Designing a minibinder against release factor glutamine methyltransferase

Target sequence: MSAQETSDRALFELGKRLLDSGYHFITPTPLTHERFLQRFATPLAKDLRDVFGWSMPFPSELFSADELASLEQAGLVARDGAVWRSQVRWSTLNERLFAHSAFPTTASDAVFFGPDTYRFAQAIEAQLQQRFSPIRRAVDIGCGSGAGAVLIAKARPDAQVLAVDINPQALRMSAVNAELAGANNVSVYHSDLLASVEGQFDLIIANPPYMNDEQQRAYRHGGGALGEGLSVRIVREALPRLEVGGTLLVYTGVAIVAGQDPFREAVAPLLKGERFGWTYRELDPDVFSEELLKPEYERAERIAVVALTVTREQ

Starting binder sequence: MTEAEEAELNREMKELYEALVQRAHDSGSEEIRELAEELYILHALWDRDRGDEEARQALQDFIRKHR

The two are predicted to dock like this:
Amino acid sequence: MSAQETSDRALFELGKRLLDSGYHFITPTPLTHERFLQRFATPLAKDLRDVFGWSMPFPSELFSADELASLEQAGLVARDGAVWRSQVRWSTLNERLFAHSAFPTTASDAVFFGPDTYRFAQAIEAQLQQRFSPIRRAVDIGCGSGAGAVLIAKARPDAQVLAVDINPQALRMSAVNAELAGANNVSVYHSDLLASVEGQFDLIIANPPYMNDEQQRAYRHGGGALGEGLSVRIVREALPRLEVGGTLLVYTGVAIVAGQDPFREAVAPLLKGERFGWTYRELDPDVFSEELLKPEYERAERIAVVALTVTREQ
Amino acid sequence: MTEAEEAELNREMKELYEALVQRAHDSGSEEIRELAEELYILHALWDRDRGDEEARQALQDFIRKHR
């Protein structure tokens, strides 16, 4: 068994242990997480929520010597000075647990799970409640932890649900999380958006990184888009992949510039005519205000959370 | 304890902790690492309840003994 397979199996077994113990943790914003930890000159975990929810340093005696050695060998915990830290977090959504990256999420391959994940789940559930026709195939683009894919898969056990991402950590975590949920109809694929998967879909969902100046730079790095950002590229590439009656749901953050919504302006031309019915909503007019201090947001007045829903009519 | 006295205890802990962690790293000594872990725990226990005189005394005694 490869080192990666051993690590994935250990991650799954840890998730099983946490479920069996009644573990429950709701992931707050990064700012809330930071402020919570700042209350301690010397943070020290007392229980598994502190370890796997708050990413708090923990003493060696919190686990048996054999357990600690096994977790370390699997890469799930590591020393930090004289104490230990988990390399992963576990968070609750709809009474299921999802592995994702430890706090802080600064690594280039970090897998995010936070308040936007919970809101994205609500948007998905609304689509599933409104839909009367069957879902034969669905795909979660940029699946991250796989939470979106798992939601669809559990609500529609007869569907084939694809979870796609370019991030190997996201693919590993999605696979483990789907297995933990008993979602045997989820298949995980490495793909730049939909480039490596074939066919049409009745439901396409995406919660991409928030729109910022990287949108323009993705073009220079072979993103395949016409200089457009990742969220716009998702819409452009997903629209031809919808079955008739199929729905695209894009949940994302948008930097509002001089009162204008650049994502809405970019996608509206793609949706003209009678081929698509669509709605566009600001679900939250102002999120992540701390991001406005960063240079990439210097032109933004606020960051809104939006949901774009597109149904192929013809 | 005054805020100034608490700040001094925090400084003393951090200074000893860093020294113990470095010594454990340089020597490979598990015993020194365990001392550093104990110091971390003692400080955390006092940090949670700064009025706990037993926790404070245990921390100060440890620092004095291992400085």
């Amino acid at each position: 068994m490869s080192a990666q397979e051993t690590s994935d199996r250990a991650l799954f077994e840890l998730g099983k242990r946490l479920l069996d113990s009644g573990y429950h943790f709701i992931t707050p914003t990064p700012l809330t997480h930071e402020r919570f930890l700042q209350r301690f000159a010397t943070p020290l975990a007392k229980d598994l929520r502190d370890v796997f929810g708050w990413s708090m340093p923990f003493p060696s005696e919190l686990f048996s010597a054999d357990e600690l050695a096994s977790l370390e060998q699997a890469g799930l915990v590591a020393r930090d000075g004289a104490v230990w830290r988990s390399q992963v977090r576990w968070s609750t959504l709809n009474e299921r647990l999802f592995a994702h990256s430890a706090f802080p999420t600064t690594a280039s391959d970090a897998v995010f799970f936070g308040p936007d994940t919970y809101r994205f789940a609500q948007a998905i559930e609304a689509q599933l409640q409104q839909r009367f026709s069957p879902i034969r195939r669905a795909v979660d683009i940029g699946c991250g932890s796989g939470a979106g894919a798992v939601l669809i898969a559990k609500a529609r056990p007869d569907a084939q649900v694809l979870a796609v991402d370019i991030n190997p950590q996201a693919l590993r975590m999605s696979a483990v999380n789907a297995e933990l949920a008993g979602a045997n109809n989820v298949s995980v694929y490495h793909s730049d958006l939909l480039a490596s998967v074939e066919g049409q879909f009745d439901l396409i969902i995406a919660n991409p990184p928030y729109m910022n100046d990287e949108q323009q730079r993705a073009y220079r790095h072979g993103g395949g888009a016409l200089g457009e950002g990742l969220s716009v590229r998702i819409v452009r590439e997903a629209l031809p992949r919808l079955e008739v009656g199929g729905t695209l749901l894009v949940y994302t953050g948008v930097a509002i510039v001089a009162g204008q919504d650049p994502f809405r302006e970019a996608v509206a031309p793609l949706l003209k005519g009678e081929r698509f019915g669509w709605t566009y909503r600001e679900l939250d007019p102002d999120v992540f205000s701390e991001e406005l201090l960063k240079p990439e947001y210097e032109r933004a007045e606020r960051i809104a959370v939006v949901a774009l829903t597109v149904t192929r009519e013809q | 304890m005054t805020e100034a006295e608490e700040a001094e205890l925090n400084r003393e802990m951090k200074e000893l902790y860093e020294a113990l962690v470095q010594r454990a790293h340089d020597s490979g000594s598990e015993e020194i690492r365990e001392l550093a872990e104990e110091l971390y725990i003692l400080h955390a226990l006092w940090d949670r309840d700064r009025g706990d005189e037993e926790a404070r005394q245990a921390l100060q005694d440890f620092i004095r003994k291992h400085r």

The site on the target is mostly loop. It comprises the stretch from Phe40 to Lys46, Pro57 and Pro59, the helical Ser60 and Glu61, and a strand-loop-strand segment from Arg79 to Val83. The 67-residue binder meets it mainly with its second helix, helped by its first. All the structures and binding outcomes here come from computation, and none has been measured.

Edits are always to the binder. Each mutant is made from, and compared with, the best design so far, called the template.

1. What happens with threonine in place of Tyr40, isoleucine in place of Ala44 and asparagine in place of Arg48? Tyr40 lies against target Thr42, Pro43, Leu44 and Val83 and hydrogen-bonds to the Pro43 backbone. Ala44 rests on target Thr42 and Leu44, while Arg48 bonds to that leucine's backbone and leans on target Lys46. Result: The mutant is a far poorer predicted binder, with no reliable docked structure. Losing two long side chains while crowding a small position may be responsible.

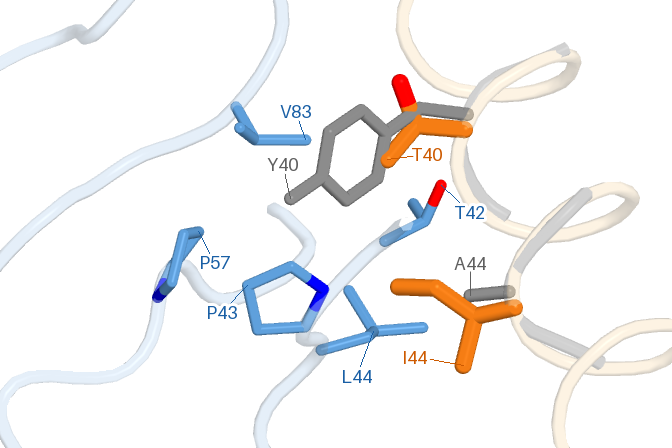
Threonine for Tyr40 and isoleucine for Ala44, overlaid on the template's pose by target Thr42, Pro43, Leu44 and Val83, with old side chains gray, new ones orange and target residues blue. Here and below, any dashes link polar atoms that lie close in one sampled model; the discussion ignores those that don't recur across predictions.

2. What about phenylalanine in place of Ala36 and leucine in place of Ala44? Ala36 only grazes target Ala82, and Ala44 sits against target Thr42 and Leu44. Result: These edits are predicted to impair binding greatly, and the model cannot place the binder with confidence. Both add bulk where the helix may lie too close to the target to allow it.

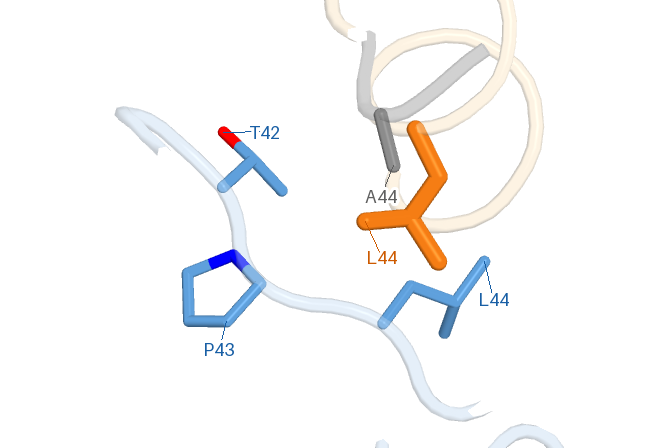
Leucine for Ala44, overlaid on the template's pose beside target Thr42, Pro43 and Leu44.

3. How does the binder fare with glutamine in place of Arg33, isoleucine in place of Glu37 and proline in place of Arg50? Arg33 lies against target Arg79 and Ala82, bonding to the latter's backbone. Glu37 hydrogen-bonds to the side chain and backbone of target Ser60, and Arg50, in a loop, brushes target Ala41. Result: By the model, the mutant is far less likely to bind, and its position is uncertain. Isoleucine's side chain cannot hydrogen-bond to the serine, which is one plausible cause.

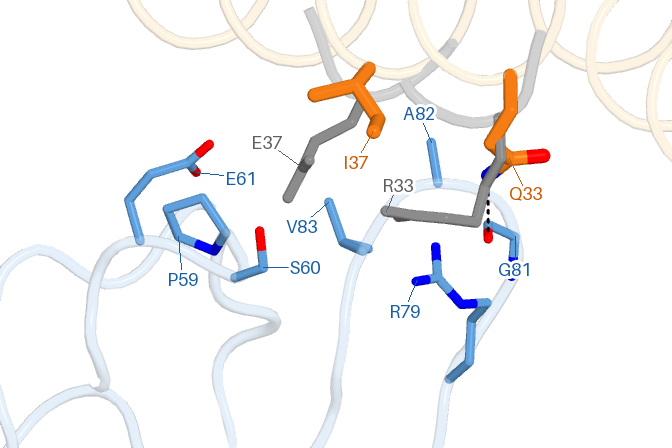
Isoleucine for Glu37 and glutamine for Arg33, with target Ser60, Glu61, Arg79 and Ala82.

4. What follows from phenylalanine in place of Tyr40, valine in place of Ala44 and lysine in place of Arg48? All three original residues touch the target loop running from Thr42 to Lys46. Result: Predicted binding falls sharply, and no dependable complex emerges. The edits look conservative, but they remove the tyrosine hydroxyl, add a branched side chain in a probably tight spot and reduce hydrogen-bonding options at position 48. Any of these could matter.

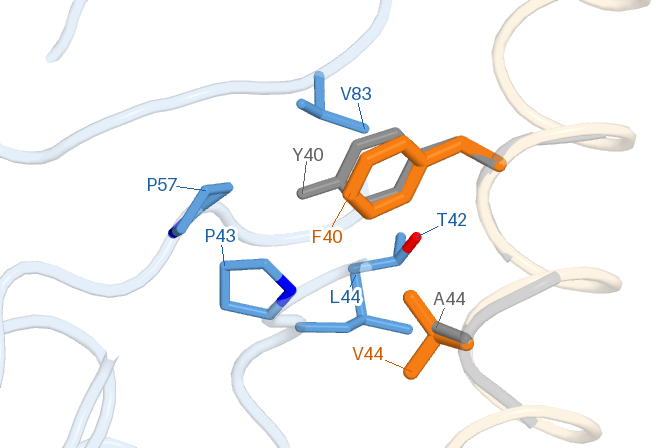
Phenylalanine for Tyr40 and valine for Ala44, overlaid on the template's pose near target Thr42, Pro43, Leu44 and Val83.

5. What is the effect of leucine in place of Glu30, tyrosine in place of Arg33 and glutamine in place of Tyr40? Glu30 forms a salt bridge with target Arg79, Arg33 contacts Arg79 and Ala82, and Tyr40 spans target Pro43, Leu44 and Val83. Result: This is a much poorer predicted binder, without a trustworthy pose. Leucine cannot keep the salt bridge, and glutamine is probably a weak substitute for a broad aromatic ring.

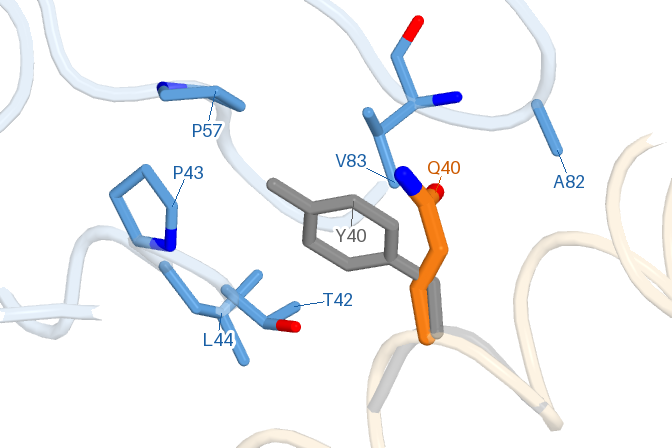
Glutamine for Tyr40, overlaid on the template's pose among target Thr42, Pro43, Leu44 and Val83.

6. What comes of aspartate in place of Glu18 and glutamate in place of Gln60? These sit in the binder's first and third helices, and neither has a lasting contact with the target. Result: The pair is predicted to improve binding, and the mutant becomes the template. The new residues also stay off the target. Elsewhere, binder Arg48 no longer holds its positive charge close to that of target Lys46. This might ease repulsion, but the contacts offer no direct explanation.

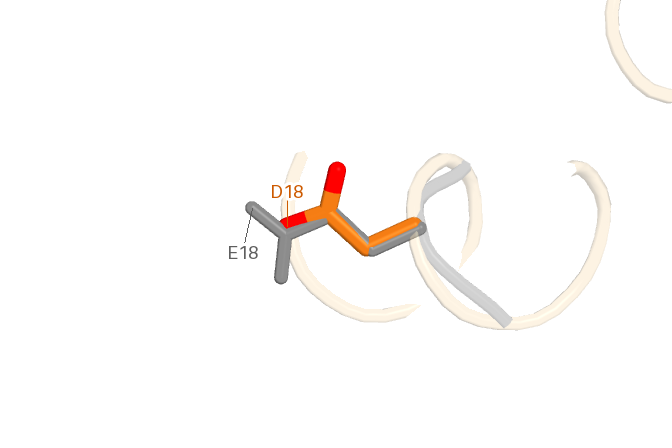
Aspartate for Glu18, with no target residue near enough to be drawn.

7. What happens with arginine in place of Tyr17, aspartate in place of Val21 and arginine in place of Ile41? In the first helix, Tyr17 rests on target Ala82 and bonds to its backbone, and Val21 touches target Gly81. Ile41 nestles against target Leu44 and Pro59. Result: The model finds binding far less likely and settles on no convincing pose. Three charges now face uncharged surfaces, where shedding their water would probably be costly.

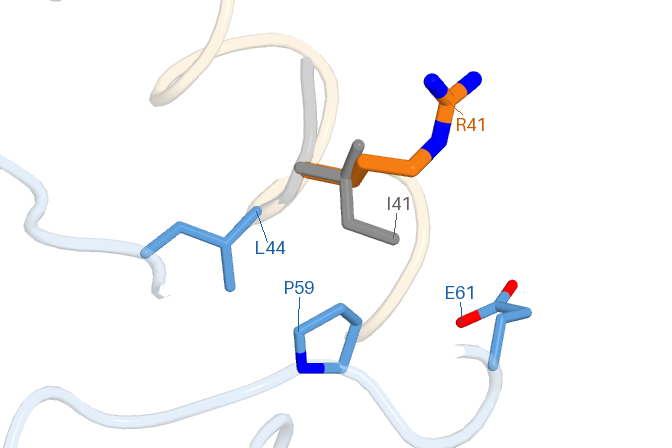
Arginine for Ile41, with target Leu44, Pro59 and Glu61.

8. How about leucine in place of Tyr17 and glutamine in place of Asp47? Tyr17 contacts target Ala82. In this template, Asp47 lies against target Phe40 and Ala41 and hydrogen-bonds to the backbone at Ala41 and Thr42. Result: The mutant is a poorer predicted binder. Leu17 hardly reaches target Ala82, and Gln47 merely rests on target Ala41. Binder Arg33 and Glu37 also leave that Ala82, though Val21 and Tyr40 gain contact with it. The new packing apparently fails to make up for the lost backbone bonds.

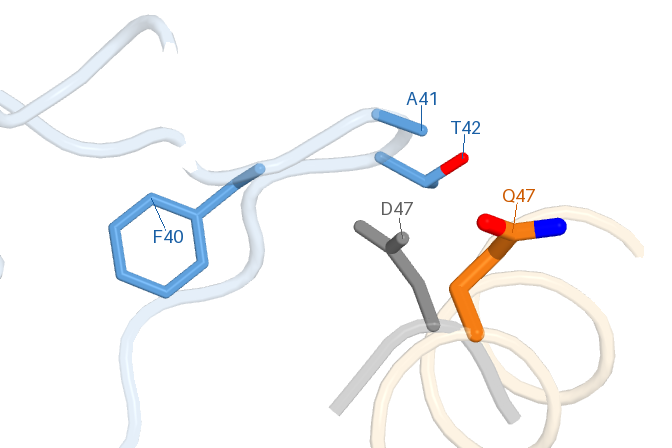
Glutamine for Asp47, with target Phe40, Ala41 and Thr42.

9. What is the effect of glutamate in place of His25, glycine in place of Ala44 and lysine in place of Arg50? His25, in the first helix, makes no regular target contact. Ala44 rests on target Thr42 and Leu44, and Arg50 skims target Ala41. Result: The mutant is a better predicted binder and takes over as the template. Glu25 and Lys50 stay clear of the target, and Gly44 only grazes the alanine's former partners. Binder Leu45 now meets target Leu44, while Arg33 loses its backbone bond. Removing the methyl group may let the helix settle closer, though the three edits are not tested separately.

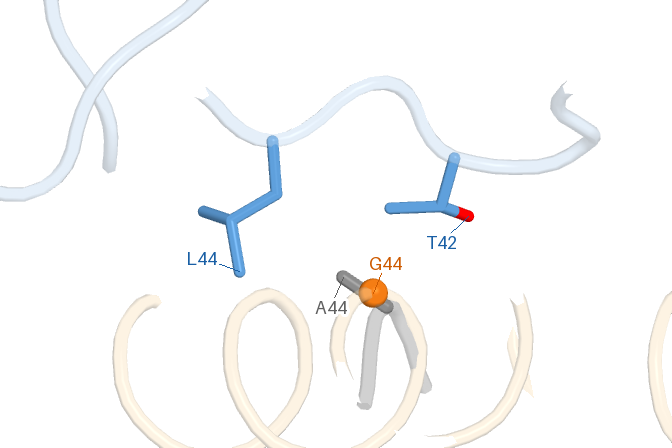
Glycine for Ala44, with target Thr42 and Leu44.

10. What about valine in place of Arg33, glutamate in place of Tyr40 and glutamate in place of Gly44? Arg33 rests on target Ala82. Tyr40 now reaches target Pro57 as well as its earlier partners, and Gly44 lies just by target Thr42 and Leu44. Result: The edits are predicted to impair binding severely, leaving no credible docking. Two carboxylates probably suit this largely nonpolar patch badly, and the one at position 44 may also lack room.

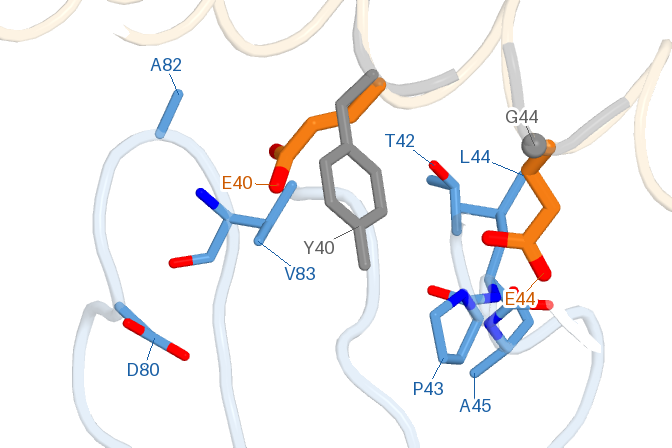
Glutamates for Tyr40 and Gly44, overlaid on the template's pose near target Thr42, Pro43, Leu44 and Val83.

11. How does the binder fare with leucine in place of Tyr40 and histidine in place of Leu45? Both original residues press on target Leu44, and Tyr40 also bonds to the target Pro43 backbone. Result: Binding is much less likely, by the model. Leu40 keeps only target Leu44 and Val83, His45 makes no lasting contact, and binder His43 loses its packing and hydrogen bond with target Thr42. A greasy side chain alone seems unable to replace the tyrosine's reach and hydroxyl, although the histidine edit may share the blame.

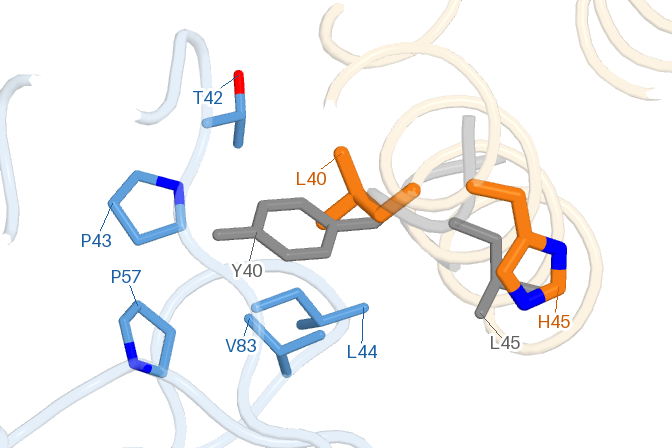
Leucine for Tyr40 and histidine for Leu45, with target Thr42, Pro43, Leu44, Pro57 and Val83.

12. What follows from aspartate in place of Arg33 and proline in place of Lys50? Arg33 touches target Ala82 and sits near the similarly charged target Arg79, while Lys50 is off the interface. Result: The change is predicted to impair binding. Asp33 forms a salt bridge with target Arg79 but gives up the Ala82 contact, and Pro50 stays away from the target. An exposed charge pair may be worth less than the lost packing, or proline may strain the binder's loop.

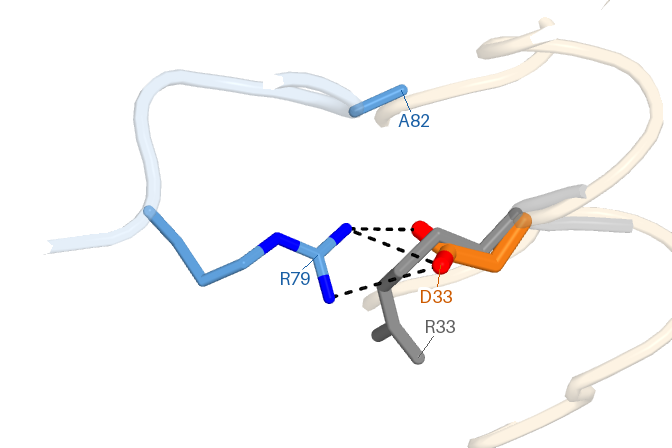
Aspartate for Arg33, with target Arg79 and Ala82.

13. What comes of alanine in place of Arg33 and lysine in place of Glu37? Both original residues lie against target Ala82, and Glu37 bonds to the side chain and backbone of target Ser60. Result: The mutant is a far poorer predicted binder. Lys37 keeps a bond to the serine side chain and gains a salt bridge with target Glu61, but loses the backbone bond and the Ala82 contact. Ala33 scarcely reaches that alanine. Lysine cannot accept a hydrogen bond from a backbone amide as glutamate can, which may contribute.

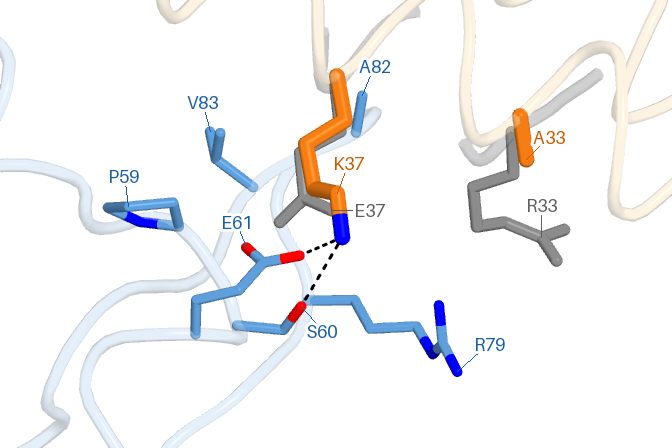
Lysine for Glu37 and alanine for Arg33, with target Ser60, Glu61, Arg79 and Ala82.

14. What happens with isoleucine in place of Tyr17, glutamine in place of Glu30 and isoleucine in place of Ala36? Tyr17 packs and hydrogen-bonds at target Ala82, which Ala36 just brushes. In this template, Glu30 only skims target Arg79. Result: By the model, the chance of binding drops steeply, and the pose is unresolved. Isoleucine lacks the tyrosine's hydroxyl at position 17 and may crowd the target loop at position 36.

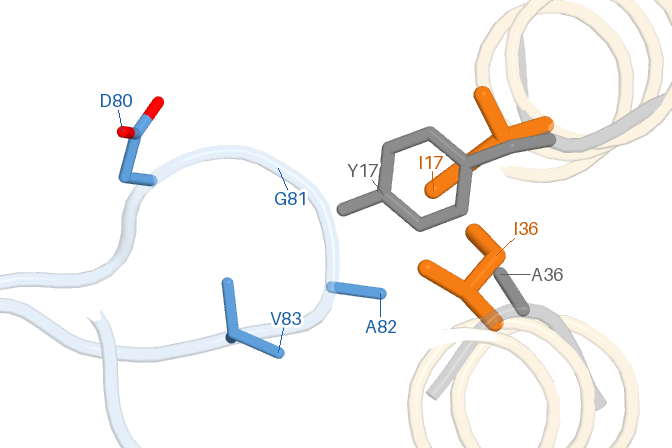
Isoleucines for Tyr17 and Ala36, overlaid on the template's pose near target Gly81, Ala82 and Val83.

15. How about aspartate in place of Leu45, glutamine in place of Asp47 and tyrosine in place of Arg48? Leu45 rests on target Leu44, and Asp47 bonds to the target backbone at Ala41 and Thr42. Arg48 bonds to the target Leu44 backbone and lies along Lys46. Result: The mutant is less likely to bind, by the model. Asp45 gains a salt bridge with target Lys46, Gln47 keeps only the bond to target Ala41, and Tyr48 has no persistent contact. The new charge pair seems not to repay the lost packing and backbone bonds.

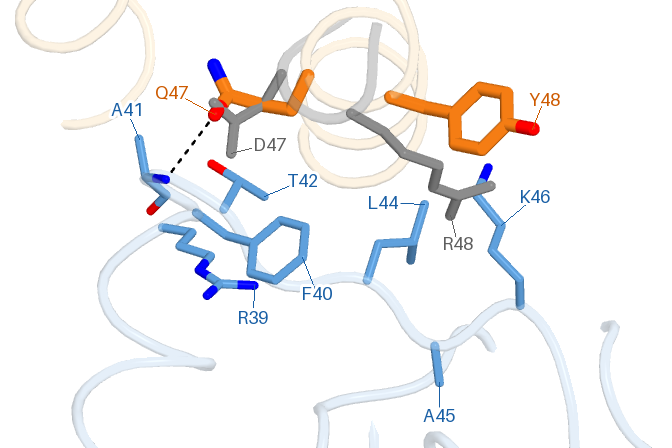
Glutamine for Asp47 and tyrosine for Arg48, with target Ala41, Thr42, Leu44 and Lys46.

The best design overall is mutant 9, which carries Asp18, Glu25, Gly44, Lys50 and Glu60. It is a far better predicted binder than the start, and its modelled interface is confident.

Final binder sequence: MTEAEEAELNREMKELYDALVQRAEDSGSEEIRELAEELYILHGLWDRDKGDEEARQALEDFIRKHR

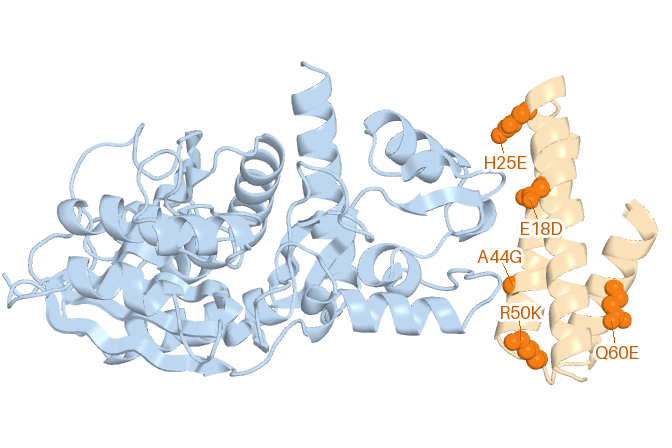
The final complex, with the target pale blue, the binder pale orange and side chains that differ from the start as orange spheres.

What does this target want? Every mutant combines edits, so preferences at single positions are inferences. The predictions favor tyrosine at binder position 40, covering target Thr42, Pro43, Leu44, Pro57 and Val83 while bonding to backbone. Beside it they favor nonpolar Ile41 and Leu45 against target Leu44, and very little bulk at positions 36 and 44.

Around this core, they favor side chains that hydrogen-bond to the target's backbone: Tyr17 to target Ala82, Glu37 to target Ser60, Asp47 to target Ala41 and Thr42, and Arg48 to target Leu44. Binder Val21 and Arg33 add packing on target Gly81 and Ala82, and His43 bonds to target Thr42.

The predictions argue against enlarging the small positions, putting charges on the nonpolar patch, and trading packing or backbone bonds for salt bridges to target Lys46, Glu61 or Arg79.